Interviewer: The target is an Hpt domain-containing protein from Caproicibacterium: MSKLTDLLNVYGADTIPTMERFLQDEEMYLDCLLSFSKDEGFQKLEAALQEKNFSAAFDDAHMLKGVAANLGLTPLYKTICVLVEALRTHDYANCDQQLHDIKIEKVRMEKIILQ

The starting binder is an antibody Fv: VH: EVQLVQSGPELKKPGASVKVSCKASGYTFTSSIINWVRQAPGQGLEWMGWINTYTGRPTYADDFKGRFVFSLDTSVSTAYLQISSLKAEDTAVYYCERFDRNFNWGQGTLVTVSS VL: DIQVTQSPSSLSASVGDRVTITCITSTDIFPLLNWYQQKPGKVPKLLISGSTYLQPGVPSRFSGSGSGTDFTLTISSLQPEDVATYYCLQVTALPSTFGQGTKVEIK

The predicted pose of the binder on its target:
Amino acid sequence: MSKLTDLLNVYGADTIPTMERFLQDEEMYLDCLLSFSKDEGFQKLEAALQEKNFSAAFDDAHMLKGVAANLGLTPLYKTICVLVEALRTHDYANCDQQLHDIKIEKVRMEKIILQ
Amino acid sequence: EVQLVQSGPELKKPGASVKVSCKASGYTFTSSIINWVRQAPGQGLEWMGWINTYTGRPTYADDFKGRFVFSLDTSVSTAYLQISSLKAEDTAVYYCERFDRNFNWGQGTLVTVSS
Amino acid sequence: DIQVTQSPSSLSASVGDRVTITCITSTDIFPLLNWYQQKPGKVPKLLISGSTYLQPGVPSRFSGSGSGTDFTLTISSLQPEDVATYYCLQVTALPSTFGQGTKVEIK
């Protein structure tokens, strides 16, 4: 229907339920998405993992997960879920790869949707 | 496996045109972006721009706005770079590259422009 | 556009030396900066993506670090097979931008 929903579908977003949640207000959705893309939580998460502060990393990742879910950003959401679950179970062996996947899906979302 | 296979080398005269192809396989072609990169002999890598493979919308770096045209044929999962009014300075290897977790590159296409 | 300044443009070191290559961006970036190795006549090979993530199959003597504007590639113990030209690429913003390259040679 709209250019935004086409771009969301290309990214792999959960477009229909998300736009229902946002009352089809595409301007509000884009404002929220732009704010999320600039969210300091991504930088905080990376810093926490580098410092091996896994409690802070869990809090940061868990918050980002919630926002990604609300924005329907399924590919990014799934990468954050992997890290959140690993942190919850104290499995820190793959945090570098898990953070890398998060960073890639964040930037891929920005390039596809926000250009 | 993601693969980007480019067309073979080209020898052209100044003023001619060339069309380089980049055939993708191993993923959904319209779900990503394709970057184009140039490397003149003995020189560094130079980003030319990218194309959104779903919308077909190209974005060009400032130095490549003009004679350089990115296009697609989604029916054969192929991106194209067309260079018109060829100049000797267009002699280079041209690469396509997919933005993904592995940053897959084509093998390169040498375009030689000489009298 | 984000400018990327890579240094040095070339270096010569002995086998076993620690080698450091630096890329500085004109503004702070979300740290998605890649490092590539290119040998003559070959396609660039990705060594490190996202500033710090070592690609599978790349020797552990390679490492990446940095944030904000300052990013580094380190080779902890230079080997003969590391003779190549190294490039950084910032992939955070459009247009993406390459560093100028660093040619690494053995003394």

Where do they meet?

Designer: Mainly along the target's helix from D96 to K111, with V10 and F42 nearby. H: and L: mark the binder's heavy and light chains, each numbered sequentially, and target residues have no prefix. All structures and binding effects here are model predictions, so experiments might disagree. Each round is compared with the parent, the best design so far.

Interviewer: What does L:G50Q do in CDR-L2?

Designer: It is predicted to bind far worse. The glycine's backbone hydrogen-bonds to K103, while the glutamine variant has no reliable pose. There may be little room for a side chain so close to the helix.

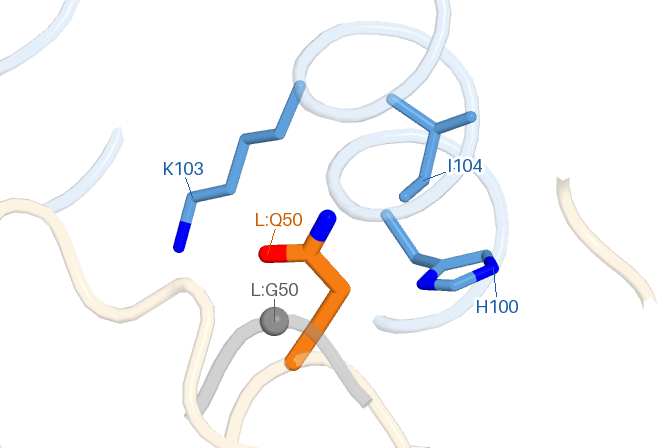
L:G50Q near H100, K103 and I104, with the old side chain gray, the new one orange and target residues blue. Only one of the repeated predictions is pictured each time, with dashes for its possible hydrogen bonds; a bond that most other predictions lack is treated as absent in the text.

Interviewer: And H:F99Y in CDR-H3 with L:P31Q in CDR-L1?

Designer: The predicted effect is strongly negative. H:F99 lies against V107, R108 and K111, and L:P31 makes a backbone hydrogen bond to K103. The variant's placement is uncertain, and either the added hydroxyl or the loss of proline's rigidity could be responsible.

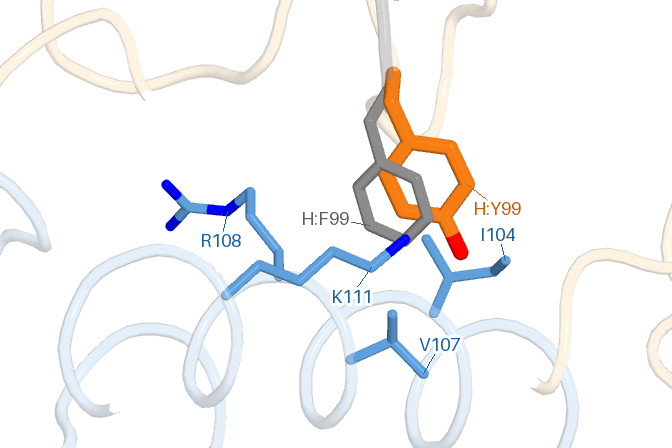
H:F99Y beside I104, V107, R108 and K111.

Interviewer: What about H:R101M, also in CDR-H3?

Designer: That is predicted to be very damaging. The arginine forms a salt bridge with D101 and rests on I104. Methionine is long but uncharged, and with no dependable pose for it, the cause stays open.

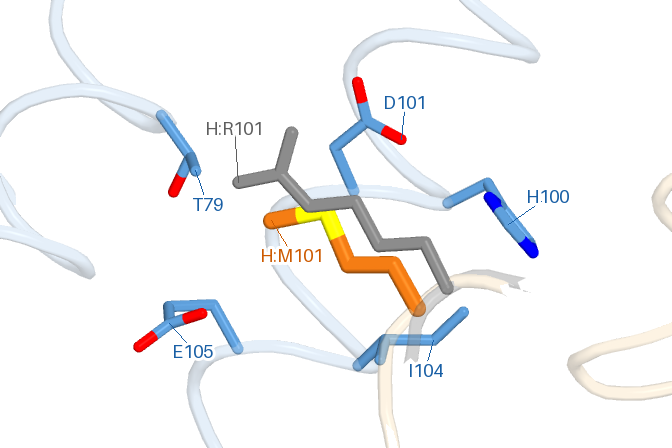
H:R101M with T79, H100, D101, I104 and E105.

Interviewer: How about L:Q55H in CDR-L2 with L:T92S in CDR-L3?

Designer: They are predicted to be tolerated, with no clear gain, so the parent stays. Either residue at L:55 only grazes H100. L:T92 brushes V107 and K111, and serine brushes V107 and E110, so there is little contact to win or lose.

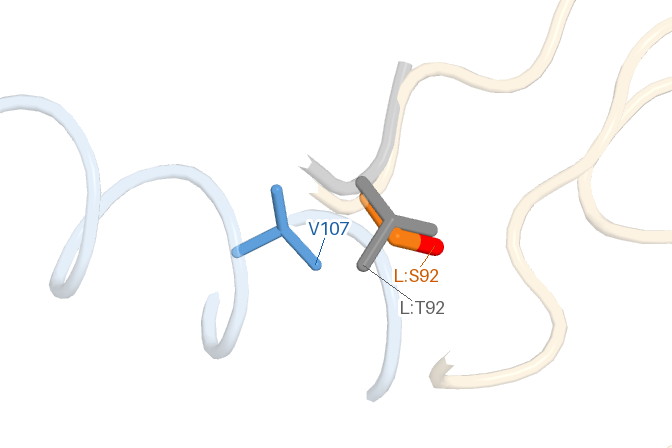
L:T92S beside V107.

Interviewer: Suppose L:Q55H comes with L:S96D in CDR-L3.

Designer: This pair is predicted to improve binding and forms the new parent. L:S96 hardly reaches K111, whereas aspartate makes a salt bridge with it. The histidine still only grazes H100. The charge pairing is the likelier explanation, though the aspartate is not tested alone.

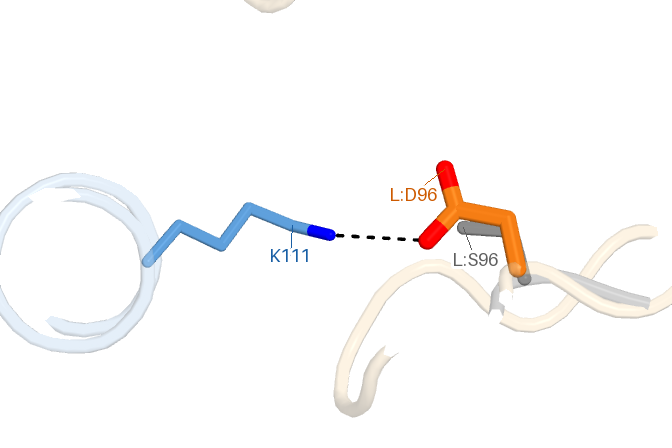
L:S96D beside K111.

Interviewer: What happens with H:R101Y and, in CDR-L3, L:L94E?

Designer: Binding is predicted to be worse. The arginine's salt bridge to D101 and backbone hydrogen bond to H100 give way to a tyrosine lying on D101, I104 and E105 and hydrogen-bonding to E105. L:S49 also gains packing on H100. But L:L94's packing and backbone bond with Q115 disappear, as glutamate finds no lasting partner. Either exchange could cost more than it returns.

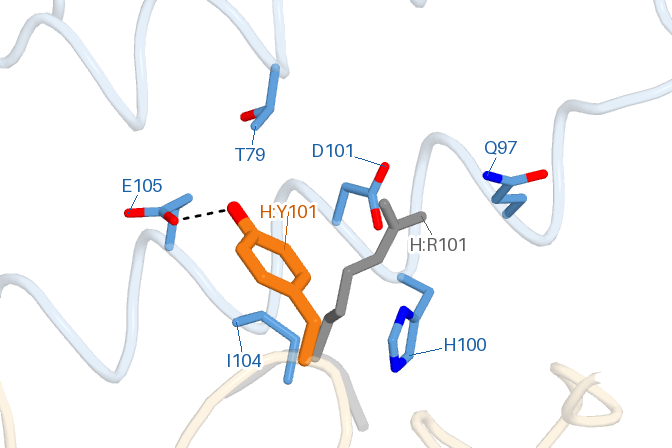
H:R101Y among T79, Q97, H100, D101, I104 and E105.

Interviewer: And H:D100Y in CDR-H3 with L:F30G in CDR-L1?

Designer: They are predicted to impair binding severely, leaving no trustworthy pose. H:D100 only skims I104, but L:F30 nestles among F42, K103, K106 and V107. Removing that ring plausibly empties a hydrophobic contact, although the new tyrosine may contribute to the loss.

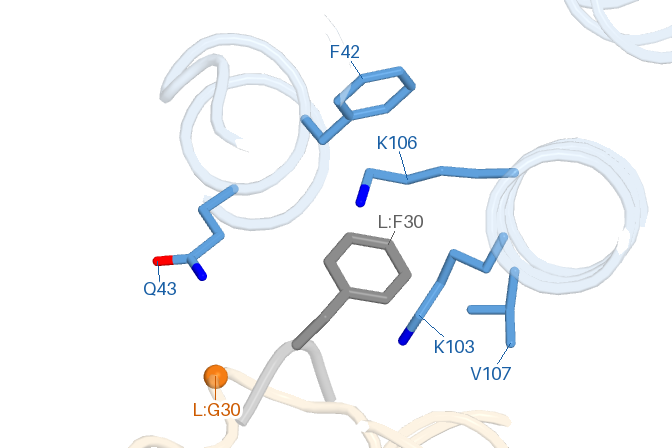
L:F30G, laid onto the parent's pose, with F42, Q43, K103, K106 and V107.

Interviewer: What of H:S31T in CDR-H1 with L:P31E?

Designer: The predicted effect is heavily negative, and the variant cannot be placed with confidence. H:S31 has only glancing contact with V10 and R108, while L:P31 bonds to K103 through its backbone. Both proline replacements accompany large losses, hinting that its loop shape matters, but each has a partner substitution.

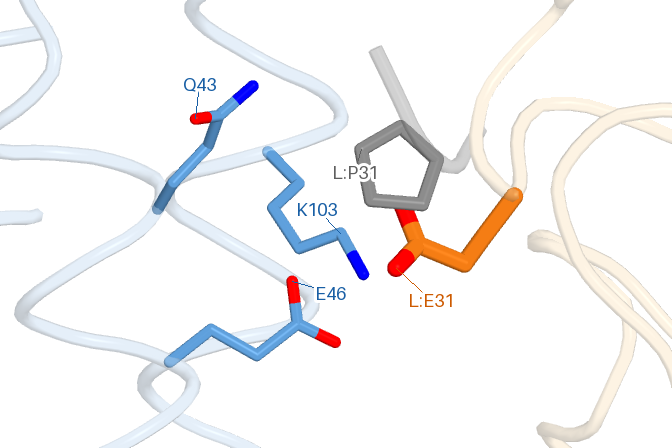
L:P31E near Q43, E46 and K103.

Interviewer: What if H:R101Y is paired with the reversion L:H55Q?

Designer: That is predicted to bind much worse. Tyrosine again trades arginine's bonds to D101 and H100 for packing and a bond to E105, and L:S49 again gains packing on H100. Glutamine loses the histidine's faint touch on H100. Tyrosine is common to two losses, but the contacts don't explain why this one is larger.

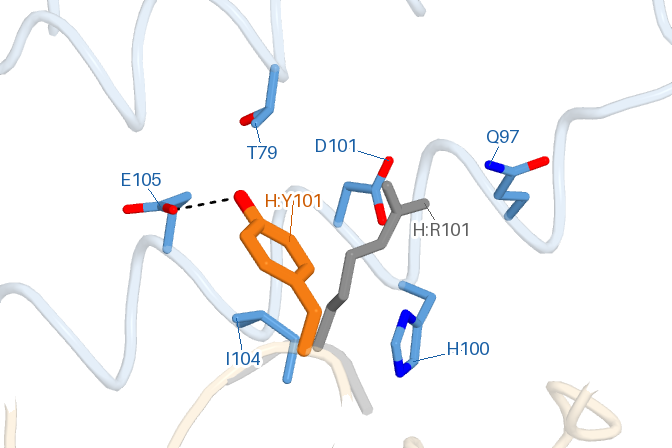
H:R101Y with T79, Q97, H100, D101, I104 and E105.

Interviewer: What does H:S32A do by itself in CDR-H1?

Designer: It is predicted to be helpful and joins the parent. Neither serine nor alanine holds a steady target contact in this comparison, so contacts offer no explanation. Dropping the hydroxyl might help the loop settle.

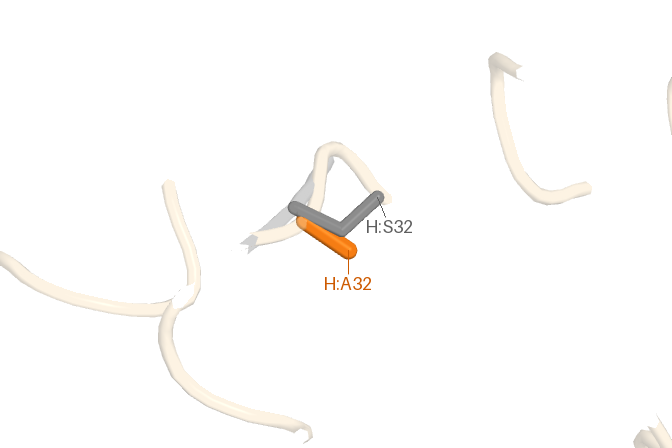
H:S32A, with no target residue close enough to be drawn.

Interviewer: And H:R57Q in CDR-H2 with L:F30Q?

Designer: The pair is predicted to be very harmful. Neither residue at H:57 keeps hold of the target. L:Q30 rests on Q43, giving up the ring's contacts with F42, K103, K106 and V107. Together with the glycine variant, this suggests the spot prefers a large nonpolar group.

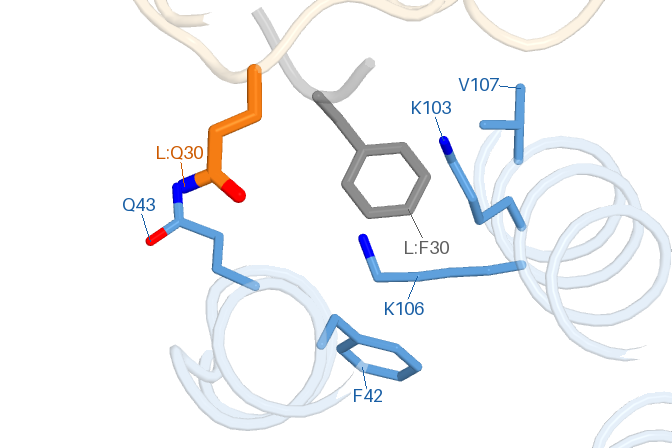
L:F30Q with F42, Q43, K103, K106 and V107.

Interviewer: How do H:Y54L in CDR-H2 and H:F99W fare?

Designer: They are predicted to bind far worse. Leucine still sits on V10, and tryptophan covers I104, V107, R108 and K111 just as phenylalanine does. The unchanged partners don't account for the loss.

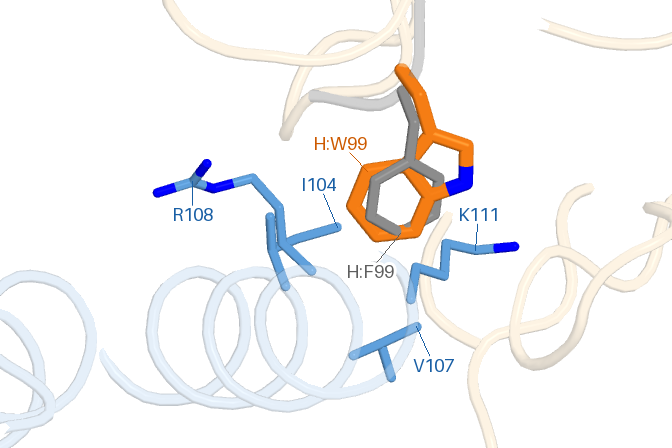
H:F99W against I104, V107, R108 and K111.

Interviewer: And H:F99W alone?

Designer: It is predicted to impair binding, though less than the pair, implying that H:Y54L adds harm there. The ring keeps the same neighbors, and H:R101 even gains packing on D101 and I104 and a salt bridge with E105. The contacts give no clear cause, but phenylalanine may fit this space better than larger rings.

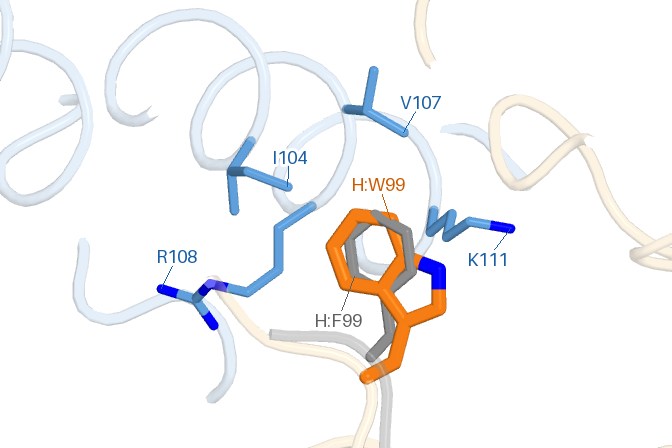
H:F99W beside I104, V107, R108 and K111.

Interviewer: What about H:R101S with L:L94F?

Designer: The combination is predicted to be advantageous, and both enter the parent. Serine gives up the D101 salt bridge and only brushes H100, D101 and I104. Where leucine rests on Q115, phenylalanine lies against K111 and makes a backbone hydrogen bond to Q115. An aromatic ring suits lysine's hydrocarbon stem, though neither substitution can be credited alone. The D101 bridge appears dispensable here, so its loss may not be the whole story for methionine and tyrosine.

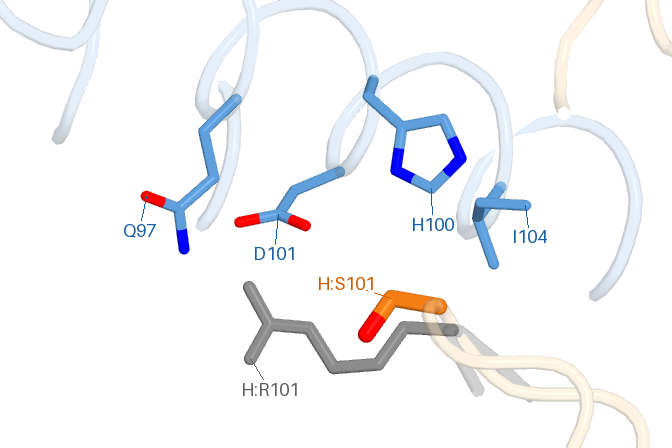
H:R101S near Q97, H100, D101 and I104.

Interviewer: What comes of H:N102S in CDR-H3 with L:V91I in CDR-L3?

Designer: The predicted effect is sharply negative. Neither residue at H:102 engages the target steadily, and L:91 keeps its backbone bond to K111. H:W50 even gains packing on Q115, and L:Y53 a hydrogen bond to Q97. These contacts don't explain the drop, which might arise within the antibody's loops.

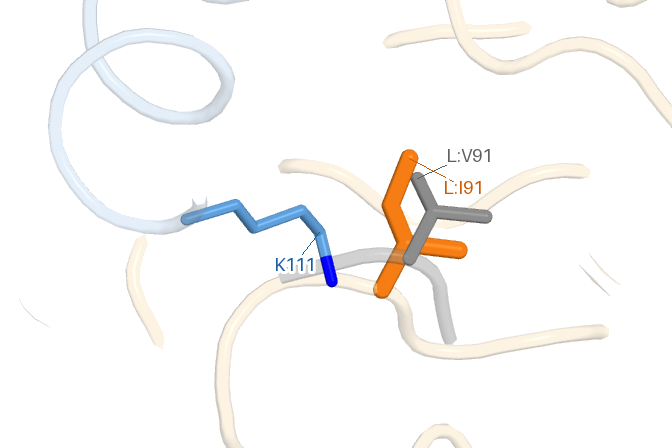
L:V91I beside K111.

Interviewer: And L:S49T in the framework with L:Y53Q in CDR-L2?

Designer: They are predicted to be highly damaging, with no convincing pose. L:S49 rests against H100 and hydrogen-bonds to it, while L:Y53 spreads over D96, Q97 and H100. Threonine might crowd the histidine, or glutamine might fail to replace the ring's broad face.

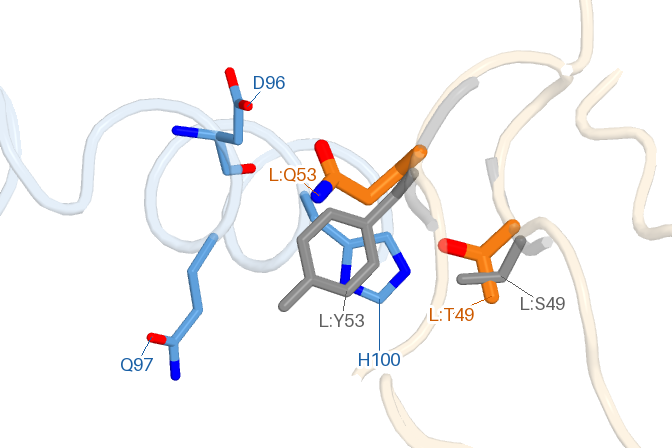
L:Y53Q and L:S49T, laid onto the parent's pose, with D96, Q97 and H100.

Interviewer: What about H:Y54D with L:H55L?

Designer: Binding is predicted to be much worse. Aspartate hardly reaches V10, where tyrosine packs, although H:T55 picks up contact there. Leucine loses the light touch on H100, and L:S49's hydrogen bond to H100 also goes. A short, charged side chain seems a poor partner for valine, but both sites may contribute.

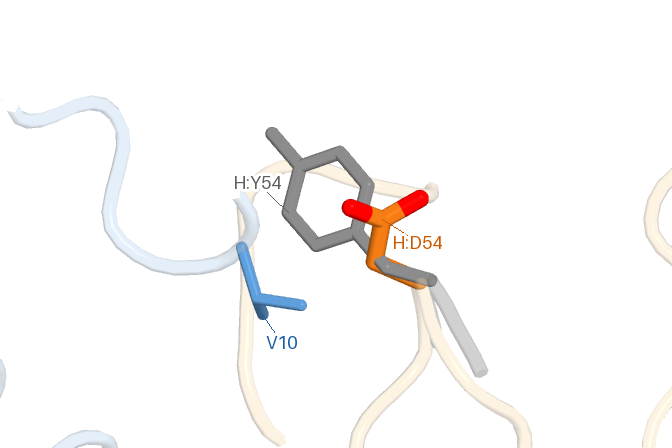
H:Y54D beside V10.

Interviewer: Which design is best overall?

Designer: The one carrying H:S32A, H:R101S, L:Q55H, L:L94F and L:S96D. It is predicted to bind far better than the start, with a confidently modelled interface in which H:A32 now rests on I112.

Its sequence is: VH: EVQLVQSGPELKKPGASVKVSCKASGYTFTSAIINWVRQAPGQGLEWMGWINTYTGRPTYADDFKGRFVFSLDTSVSTAYLQISSLKAEDTAVYYCERFDSNFNWGQGTLVTVSS VL: DIQVTQSPSSLSASVGDRVTITCITSTDIFPLLNWYQQKPGKVPKLLISGSTYLHPGVPSRFSGSGSGTDFTLTISSLQPEDVATYYCLQVTAFPDTFGQGTKVEIK

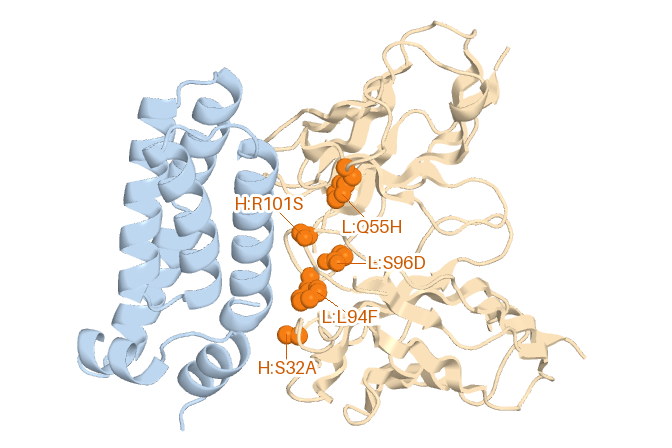
The whole final complex, with the target pale blue, the binder pale orange and side chains that differ from the start as orange spheres.

Interviewer: So what does this target want from a binder?

Designer: The predictions favor nonpolar cover along the helix: phenylalanine at L:30 against F42, K103, K106 and V107, phenylalanine at H:99 against V107, R108 and K111, and L:L32 and H:F103 on I104. Around K111, they favor an acid at L:96 and an aromatic ring at L:94, with H:I33 alongside and backbone bonding from L:V91.

They also favor keeping L:G50 and L:P31, whose backbones bond to K103, the small hydroxyl of L:S49 at H100, and tyrosines at L:53 and H:54 over the D96 patch and V10. Alanine is preferred at H:32, and serine works at H:101 alongside L:F94.

On single substitutions, the predictions argue against glutamine at L:50, tryptophan at H:99 and methionine at H:101. The paired rounds warn, less directly, against putting tyrosine at H:101 or replacing the contacting aromatic rings with small or polar side chains.